# Substitutions in a minibinder against a SinR family protein

The target is a SinR family protein from Spirosomataceae, or possibly one domain of it.

Target sequence: MILLISYNKVDYSIPLENLTNAIRGNAFSYWHHLNDTWIVRTDKSVSEFYNLLAPNISTSDRLLLVEIKRNYQGWLTKDAWNWLKTEFKHDSFWGI

Starting minibinder, 91 residues: SDEILDGLTQADLEEILRDAAKDLQRVSPSKVPTGVNAIRKALKRYGRRLRKNKKFLRTFRRLLRKAKRKYSGKNAAGIQELINMVEELLQ

The predicted pose of the binder on its target:
Amino acid sequence: MILLISYNKVDYSIPLENLTNAIRGNAFSYWHHLNDTWIVRTDKSVSEFYNLLAPNISTSDRLLLVEIKRNYQGWLTKDAWNWLKTEFKHDSFWGI
Amino acid sequence: SDEILDGLTQADLEEILRDAAKDLQRVSPSKVPTGVNAIRKALKRYGRRLRKNKKFLRTFRRLLRKAKRKYSGKNAAGIQELINMVEELLQ
């Protein structure tokens, strides 16, 4: 599954590194080409991934996870687009 | 479905298989059968093409052996079946 992760970290009494380490540690591959937005390929459900991230945020922070499809548009670097193309192919392989 | 694989280049197939073997080292045990089944189908369908790149096959076997060490029982046996198929392709 391909998940988009977006956050507003405002309470740094819990270090940002706890959140970003949890994202990297629970993803097969990860994308971080926007400041507070990550995209990951993972074997975890949206709820499972959220539960792994939730200890790393406070009640003042905001966190959103969304499963995305290969239907998007934007203005990004070539490496950012190439990652999306590649990882959607890899995700599809597991579904055969 | 099988149609997802029909449009792949040799390089794309090798990349997907390499990443699948790495993913097997990290998946939940309940997901191992899904990954093993996907790899088995690819090895059966594309084995003749994959045989042409022995360097890839040796790397892929190493990654599968690493994945096998993470599991026991049926999951380890499923990965061992894949290792045996790769060893056949290497002969």

The site combines the target's helical residues Glu87, Lys89, His90, Ser92, Phe93 and Trp94 with strand residues Phe28, Arg41 and Thr42 and loop residues Asp43 and Ile96. All structures and binding outcomes here come from computation, not experiment. Each variant is compared with the parent sequence, the best design up to that point.

## Asp12Trp and Ala38Ile

What happens when both binder positions grow larger? Predicted binding is much weaker. In the parent, Asp12 in helix 2 grazes the target's Lys89, and Ala38 in helix 3 rests against the target's Phe93 and Ile96. The variant has no reliable docking arrangement, and neither substitution can be singled out.

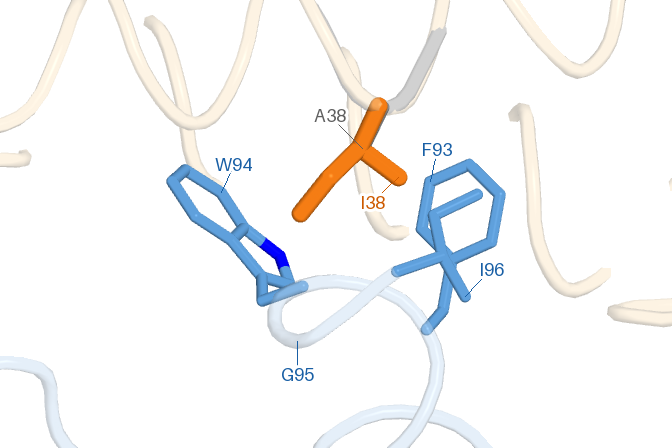
Ala38Ile near the target's Phe93, Trp94 and Ile96, with the old side chain gray, the new one orange and target residues blue. Throughout, dashed lines are the polar contacts of just the one model drawn; the description keeps to bonds found in a majority of the models.

## Val27Ile

Does an extra carbon in this binder loop matter? Computed binding is essentially unchanged, so Val27 stays. Both side chains touch the target's Phe28, Asp43 and Trp94, while gains and losses elsewhere seem to cancel.

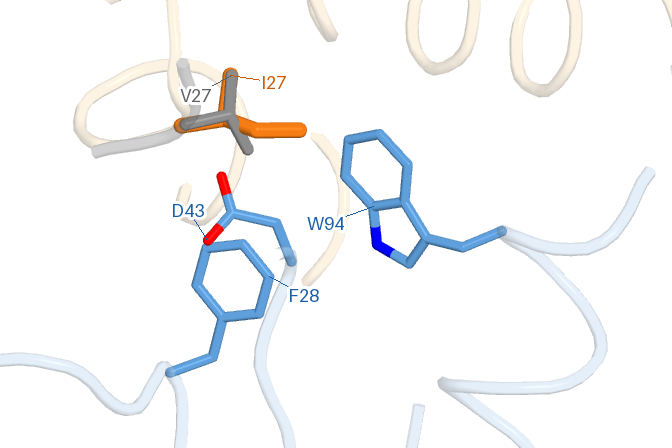
Val27Ile beside the target's Phe28, Asp43 and Trp94.

## Ile16Gln

How does a polar side chain fare here in helix 2? It scores far below the parent, with no dependable placement on the target. Ile16 lies against the target's His90 and Phe93, and an amide is probably a poor replacement for hydrocarbon between these rings.

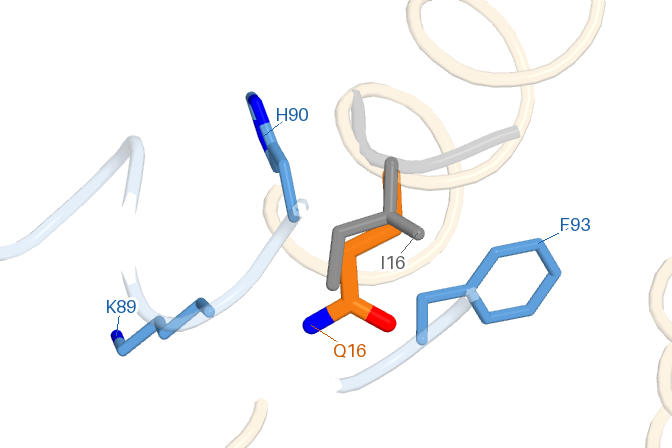
Ile16Gln near the target's Lys89, His90 and Phe93.

## Asp12Asn and Glu15Arg

What follows from replacing two acids in helix 2? Computed binding drops sharply, and the complex becomes uncertain. Asp12 brushes the target's Lys89, and Glu15 leans on its His90. A more positive binder surface may sit poorly near that lysine, though the pair does not separate the two effects.

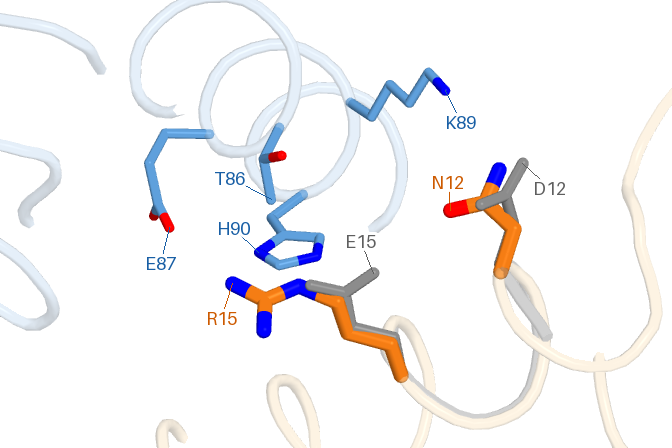
Asp12Asn and Glu15Arg near the target's Glu87, Lys89 and His90.

## Asp23Phe

What if a ring replaces this helix 2 acid? Predicted binding is stronger, and Phe23 enters the parent sequence. Asp23 touches the target's Phe28 and Trp94 and forms a salt bridge with its Arg41. Phenylalanine gives up the bridge but packs against all three, plus the target's Thr42 and Asp43. Filling this partly aromatic patch appears to outweigh the charge pair.

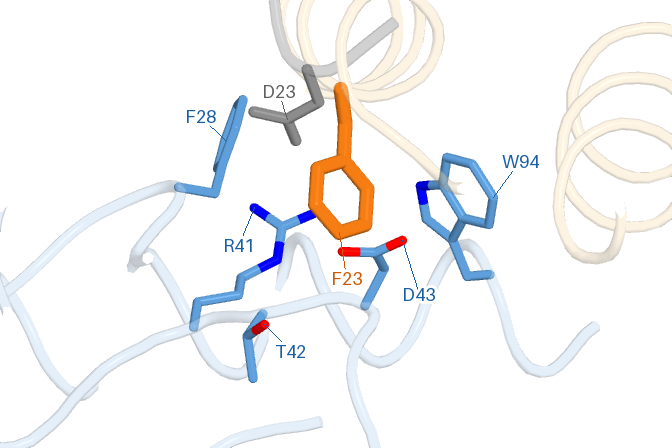
Asp23Phe among the target's Phe28, Arg41, Thr42, Asp43 and Trp94.

## Leu5Arg

What does a positive charge do in helix 1? Computed binding goes down steeply, leaving no trustworthy pose. Leu5 sits against the target's Phe93, a nonpolar contact that a long, charged side chain probably cannot reproduce.

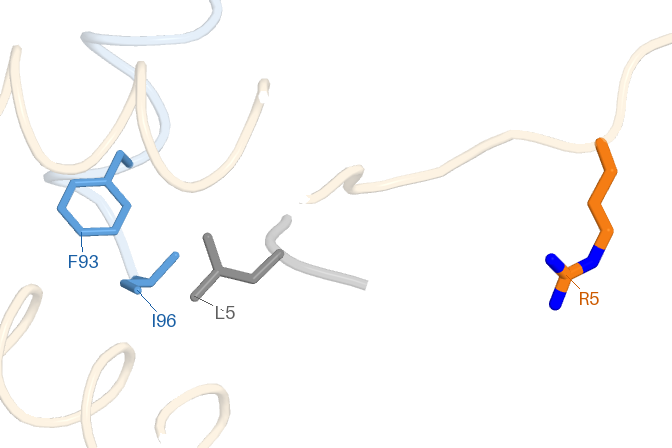
Leu5Arg near the target's Phe93 and Ile96.

## Asp19Ser and Asn37Gln

How do these two polar exchanges compare with the parent? The variant scores far below it and finds no convincing orientation. Asp19 in helix 2 has a salt bridge to the target's Arg41 and a hydrogen bond to its His90, despite the target's negative Glu87 nearby. Asn37 in helix 3 only skims the target's Ile96. Losing the acid is the likelier cause, but this is not isolated.

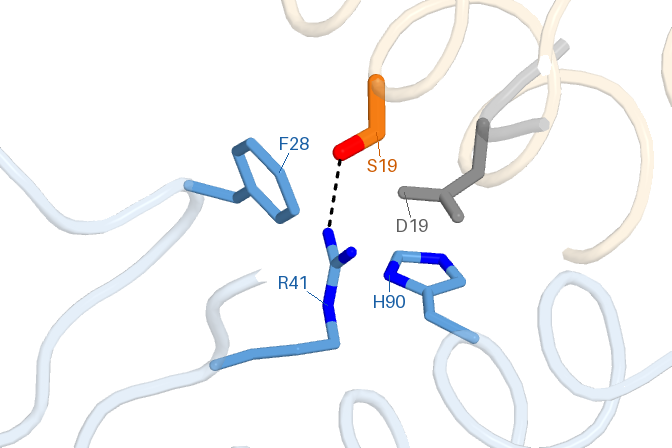
Asp19Ser near the target's Phe28, Arg41 and His90.

## Asp12Asn

What does this substitution do alone? Predicted binding is far weaker, with the binder's position unresolved. Asp12's faint contact with the target's Lys89 does not explain so large an effect. Asparagine is similar in shape but neutral, which suggests that the charge matters.

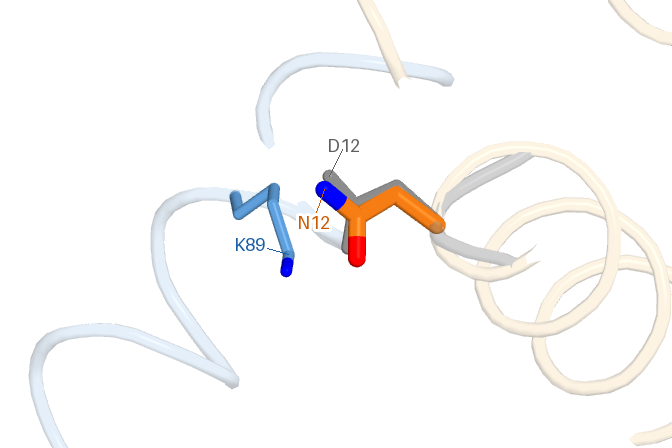
Asp12Asn beside the target's Lys89.

## Ala42Met

What comes of a longer side chain in helix 3? Computed binding goes down. Methionine touches the target's Phe93 as alanine does, but the binder's Leu5 and Leu17 lose that ring, and its Thr34 loses the target's Trp94. The added bulk may push neighboring contacts apart.

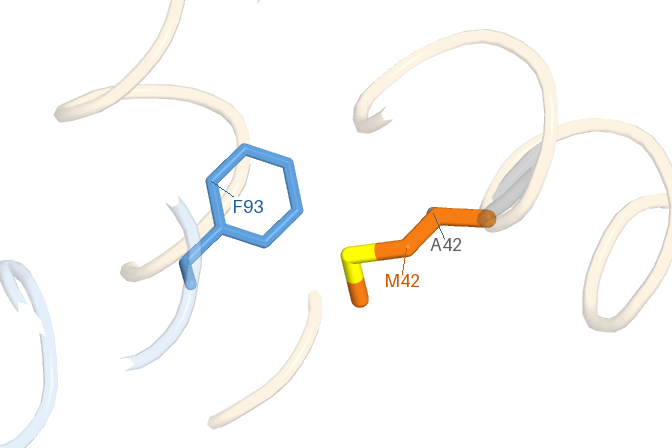
Ala42Met beside the target's Phe93.

## Phe23Arg

How does arginine compare with the ring? It scores far below the parent. Arg23 still touches the target's Phe28 and Trp94 and gains a salt bridge to its Asp91, but loses the packing against its Arg41, Thr42 and Asp43. Positive charge now sits near Arg41, and the binder's Asp19 loses its hydrogen bond to the target's His90. The new bridge apparently cannot offset these costs.

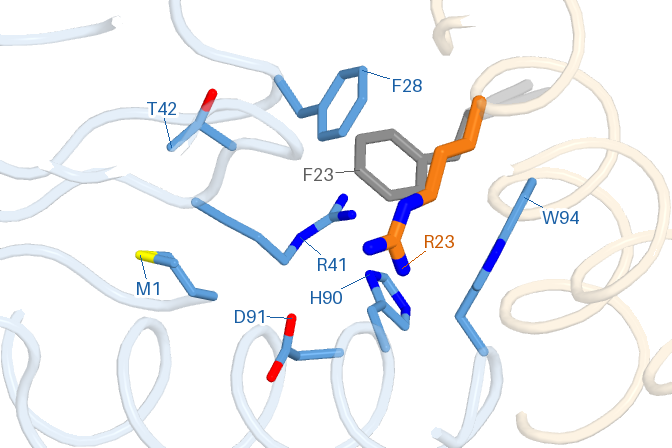
Phe23Arg near the target's Phe28, Arg41, Asp91 and Trp94.

## Ala20Gly

Does one methyl group in helix 2 count? Without it, predicted binding is much weaker and no secure docking emerges. Ala20 presses on the target's Phe93. Glycine removes that contact and may also destabilize the helix.

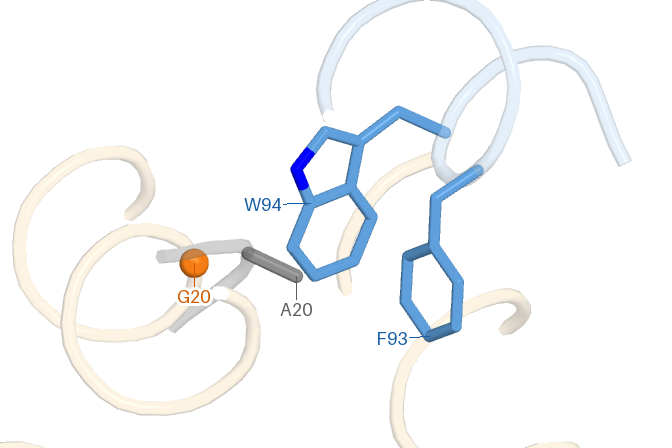
Ala20Gly near the target's Phe93 and Trp94.

## Leu5Tyr

What about an aromatic residue at position 5? Computed binding falls a long way, and the pose is unreliable. Leucine's contact with the target's Phe93 has now survived neither arginine nor tyrosine with any confidence. Both are larger and more polar, suggesting a need for a compact hydrocarbon.

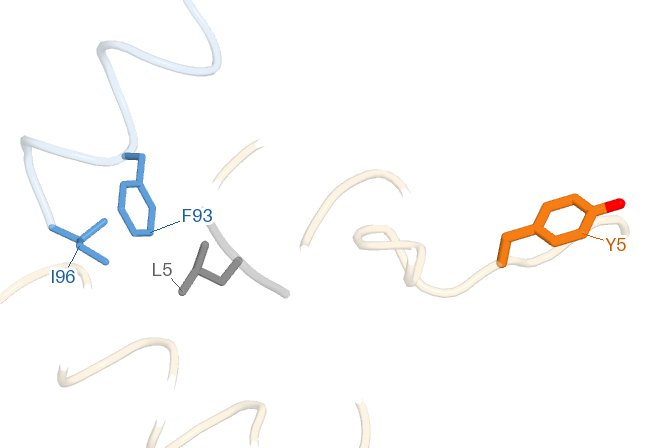
Leu5Tyr near the target's Phe93 and Ile96.

## Asp19Tyr

What does a ring do in place of this acid? The variant scores far below the parent, without a credible complex. Tyrosine cannot replace Asp19's salt bridge to the target's Arg41, and it may disturb the hydrogen bond to the target's His90. Tested alone, it suggests that a small acid suits this spot.

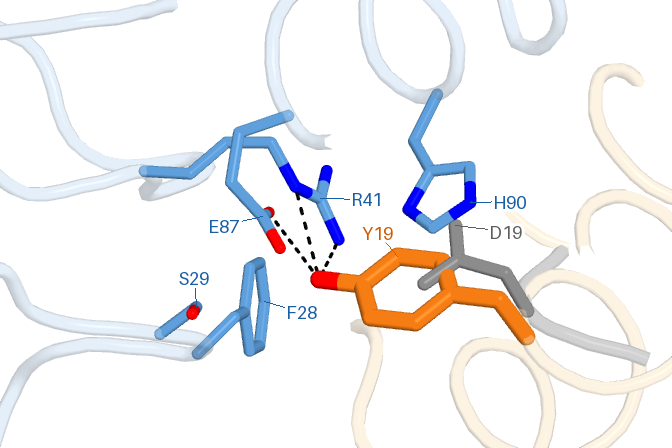
Asp19Tyr near the target's Phe28, Arg41, Glu87 and His90.

## Ile4Phe

How does phenylalanine fare near the start of helix 1? Computed binding goes up, and Phe4 is carried forward. Ile4 touches only the target's Ser92, whereas the ring also reaches its Lys89, Phe93 and Ile96. The broader packing plausibly explains the gain.

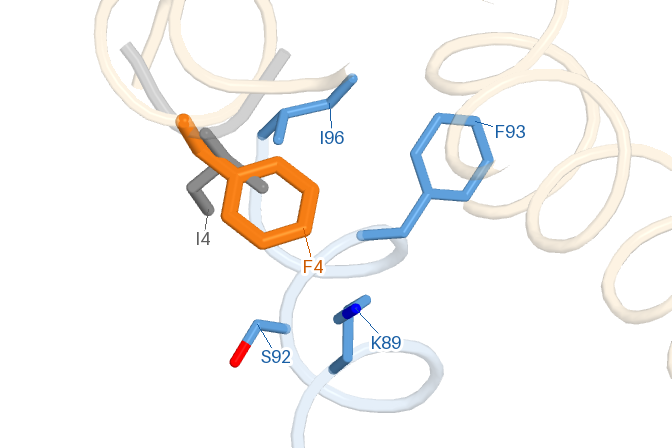
Ile4Phe beside the target's Lys89, Ser92, Phe93 and Ile96.

## Asp19Gly and Lys41Glu

What results from removing one charge and reversing another? Predicted binding is far weaker. Gly19 merely brushes the target's His90, losing the hydrogen bond to it and the bridge to the target's Arg41. In binder helix 3, Lys41 rests on the target's Ile96, but Glu41 makes no lasting contact. The binder's Ile16 and Lys22 also lose contacts. Either substitution could contribute, though every replacement of Asp19 has accompanied a large fall.

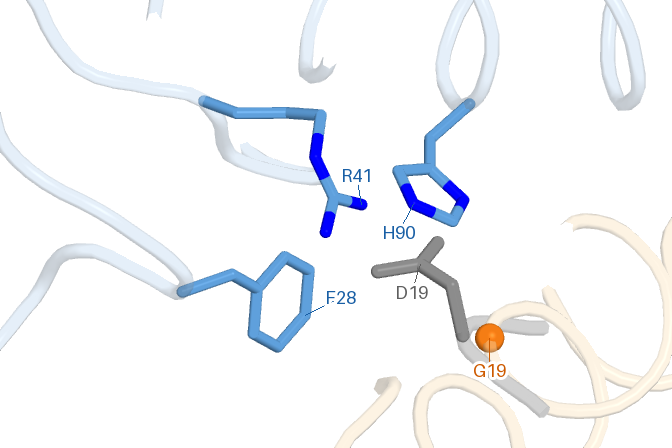
Asp19Gly near the target's Phe28, Arg41 and His90.

## Ala38Val and Arg48Lys

What do these two helix 3 substitutions do together? The variant scores above the parent, and both are kept. Val38 retains alanine's contacts with the target's Phe93 and Ile96 and adds its Trp94, which the binder's Leu24 and Thr34 cease to touch. Neither residue at position 48 makes steady target contact. Valine is the likelier contributor, but it is never tested alone, and neither is the earlier isoleucine.

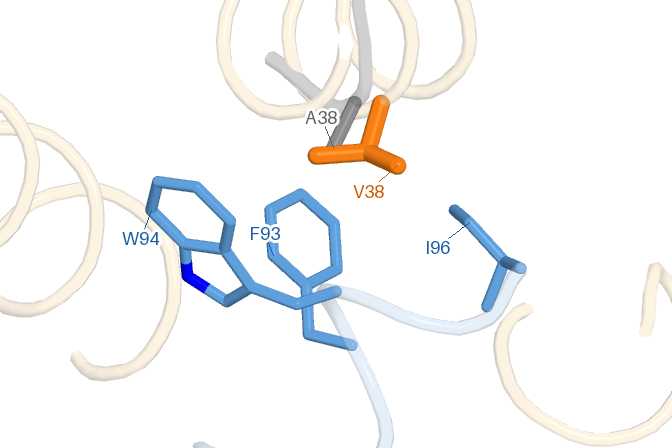
Ala38Val beside the target's Phe93, Trp94 and Ile96.

## The resulting design

The best design carries Ile4Phe, Asp23Phe, Ala38Val and Arg48Lys. Its predicted binding is far stronger than at the start, and its interface is modelled with confidence.

Final sequence: SDEFLDGLTQADLEEILRDAAKFLQRVSPSKVPTGVNVIRKALKRYGKRLRKNKKFLRTFRRLLRKAKRKYSGKNAAGIQELINMVEELLQ

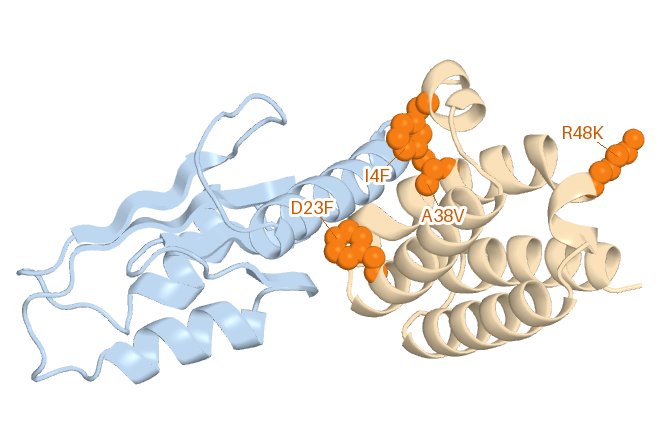
The final complex, with the target pale blue, the binder pale orange and the side chains that differ from the start as orange spheres.

## What this target wants from a binder

The predictions favor a nonpolar cradle around the target's Phe93, built from the binder's Phe4, Leu5, Ile16, Leu17, Ala20, Val38, Ile39 and Ala42. Size matters by position: a ring suits 4, leucine suits 5, and alanine suits 20 and 42. Beside the target's Phe28 and Trp94, they favor phenylalanine at binder position 23, with valine or isoleucine at 27.

They also favor two binder acids. Asp19 engages the target's Arg41 and His90, and Asp12 forms a salt bridge with the target's Lys89 in the final model. The changes to avoid are removal of either acid, arginine or tyrosine at 5, glutamine at 16, glycine at 20, arginine at 23 and methionine at 42.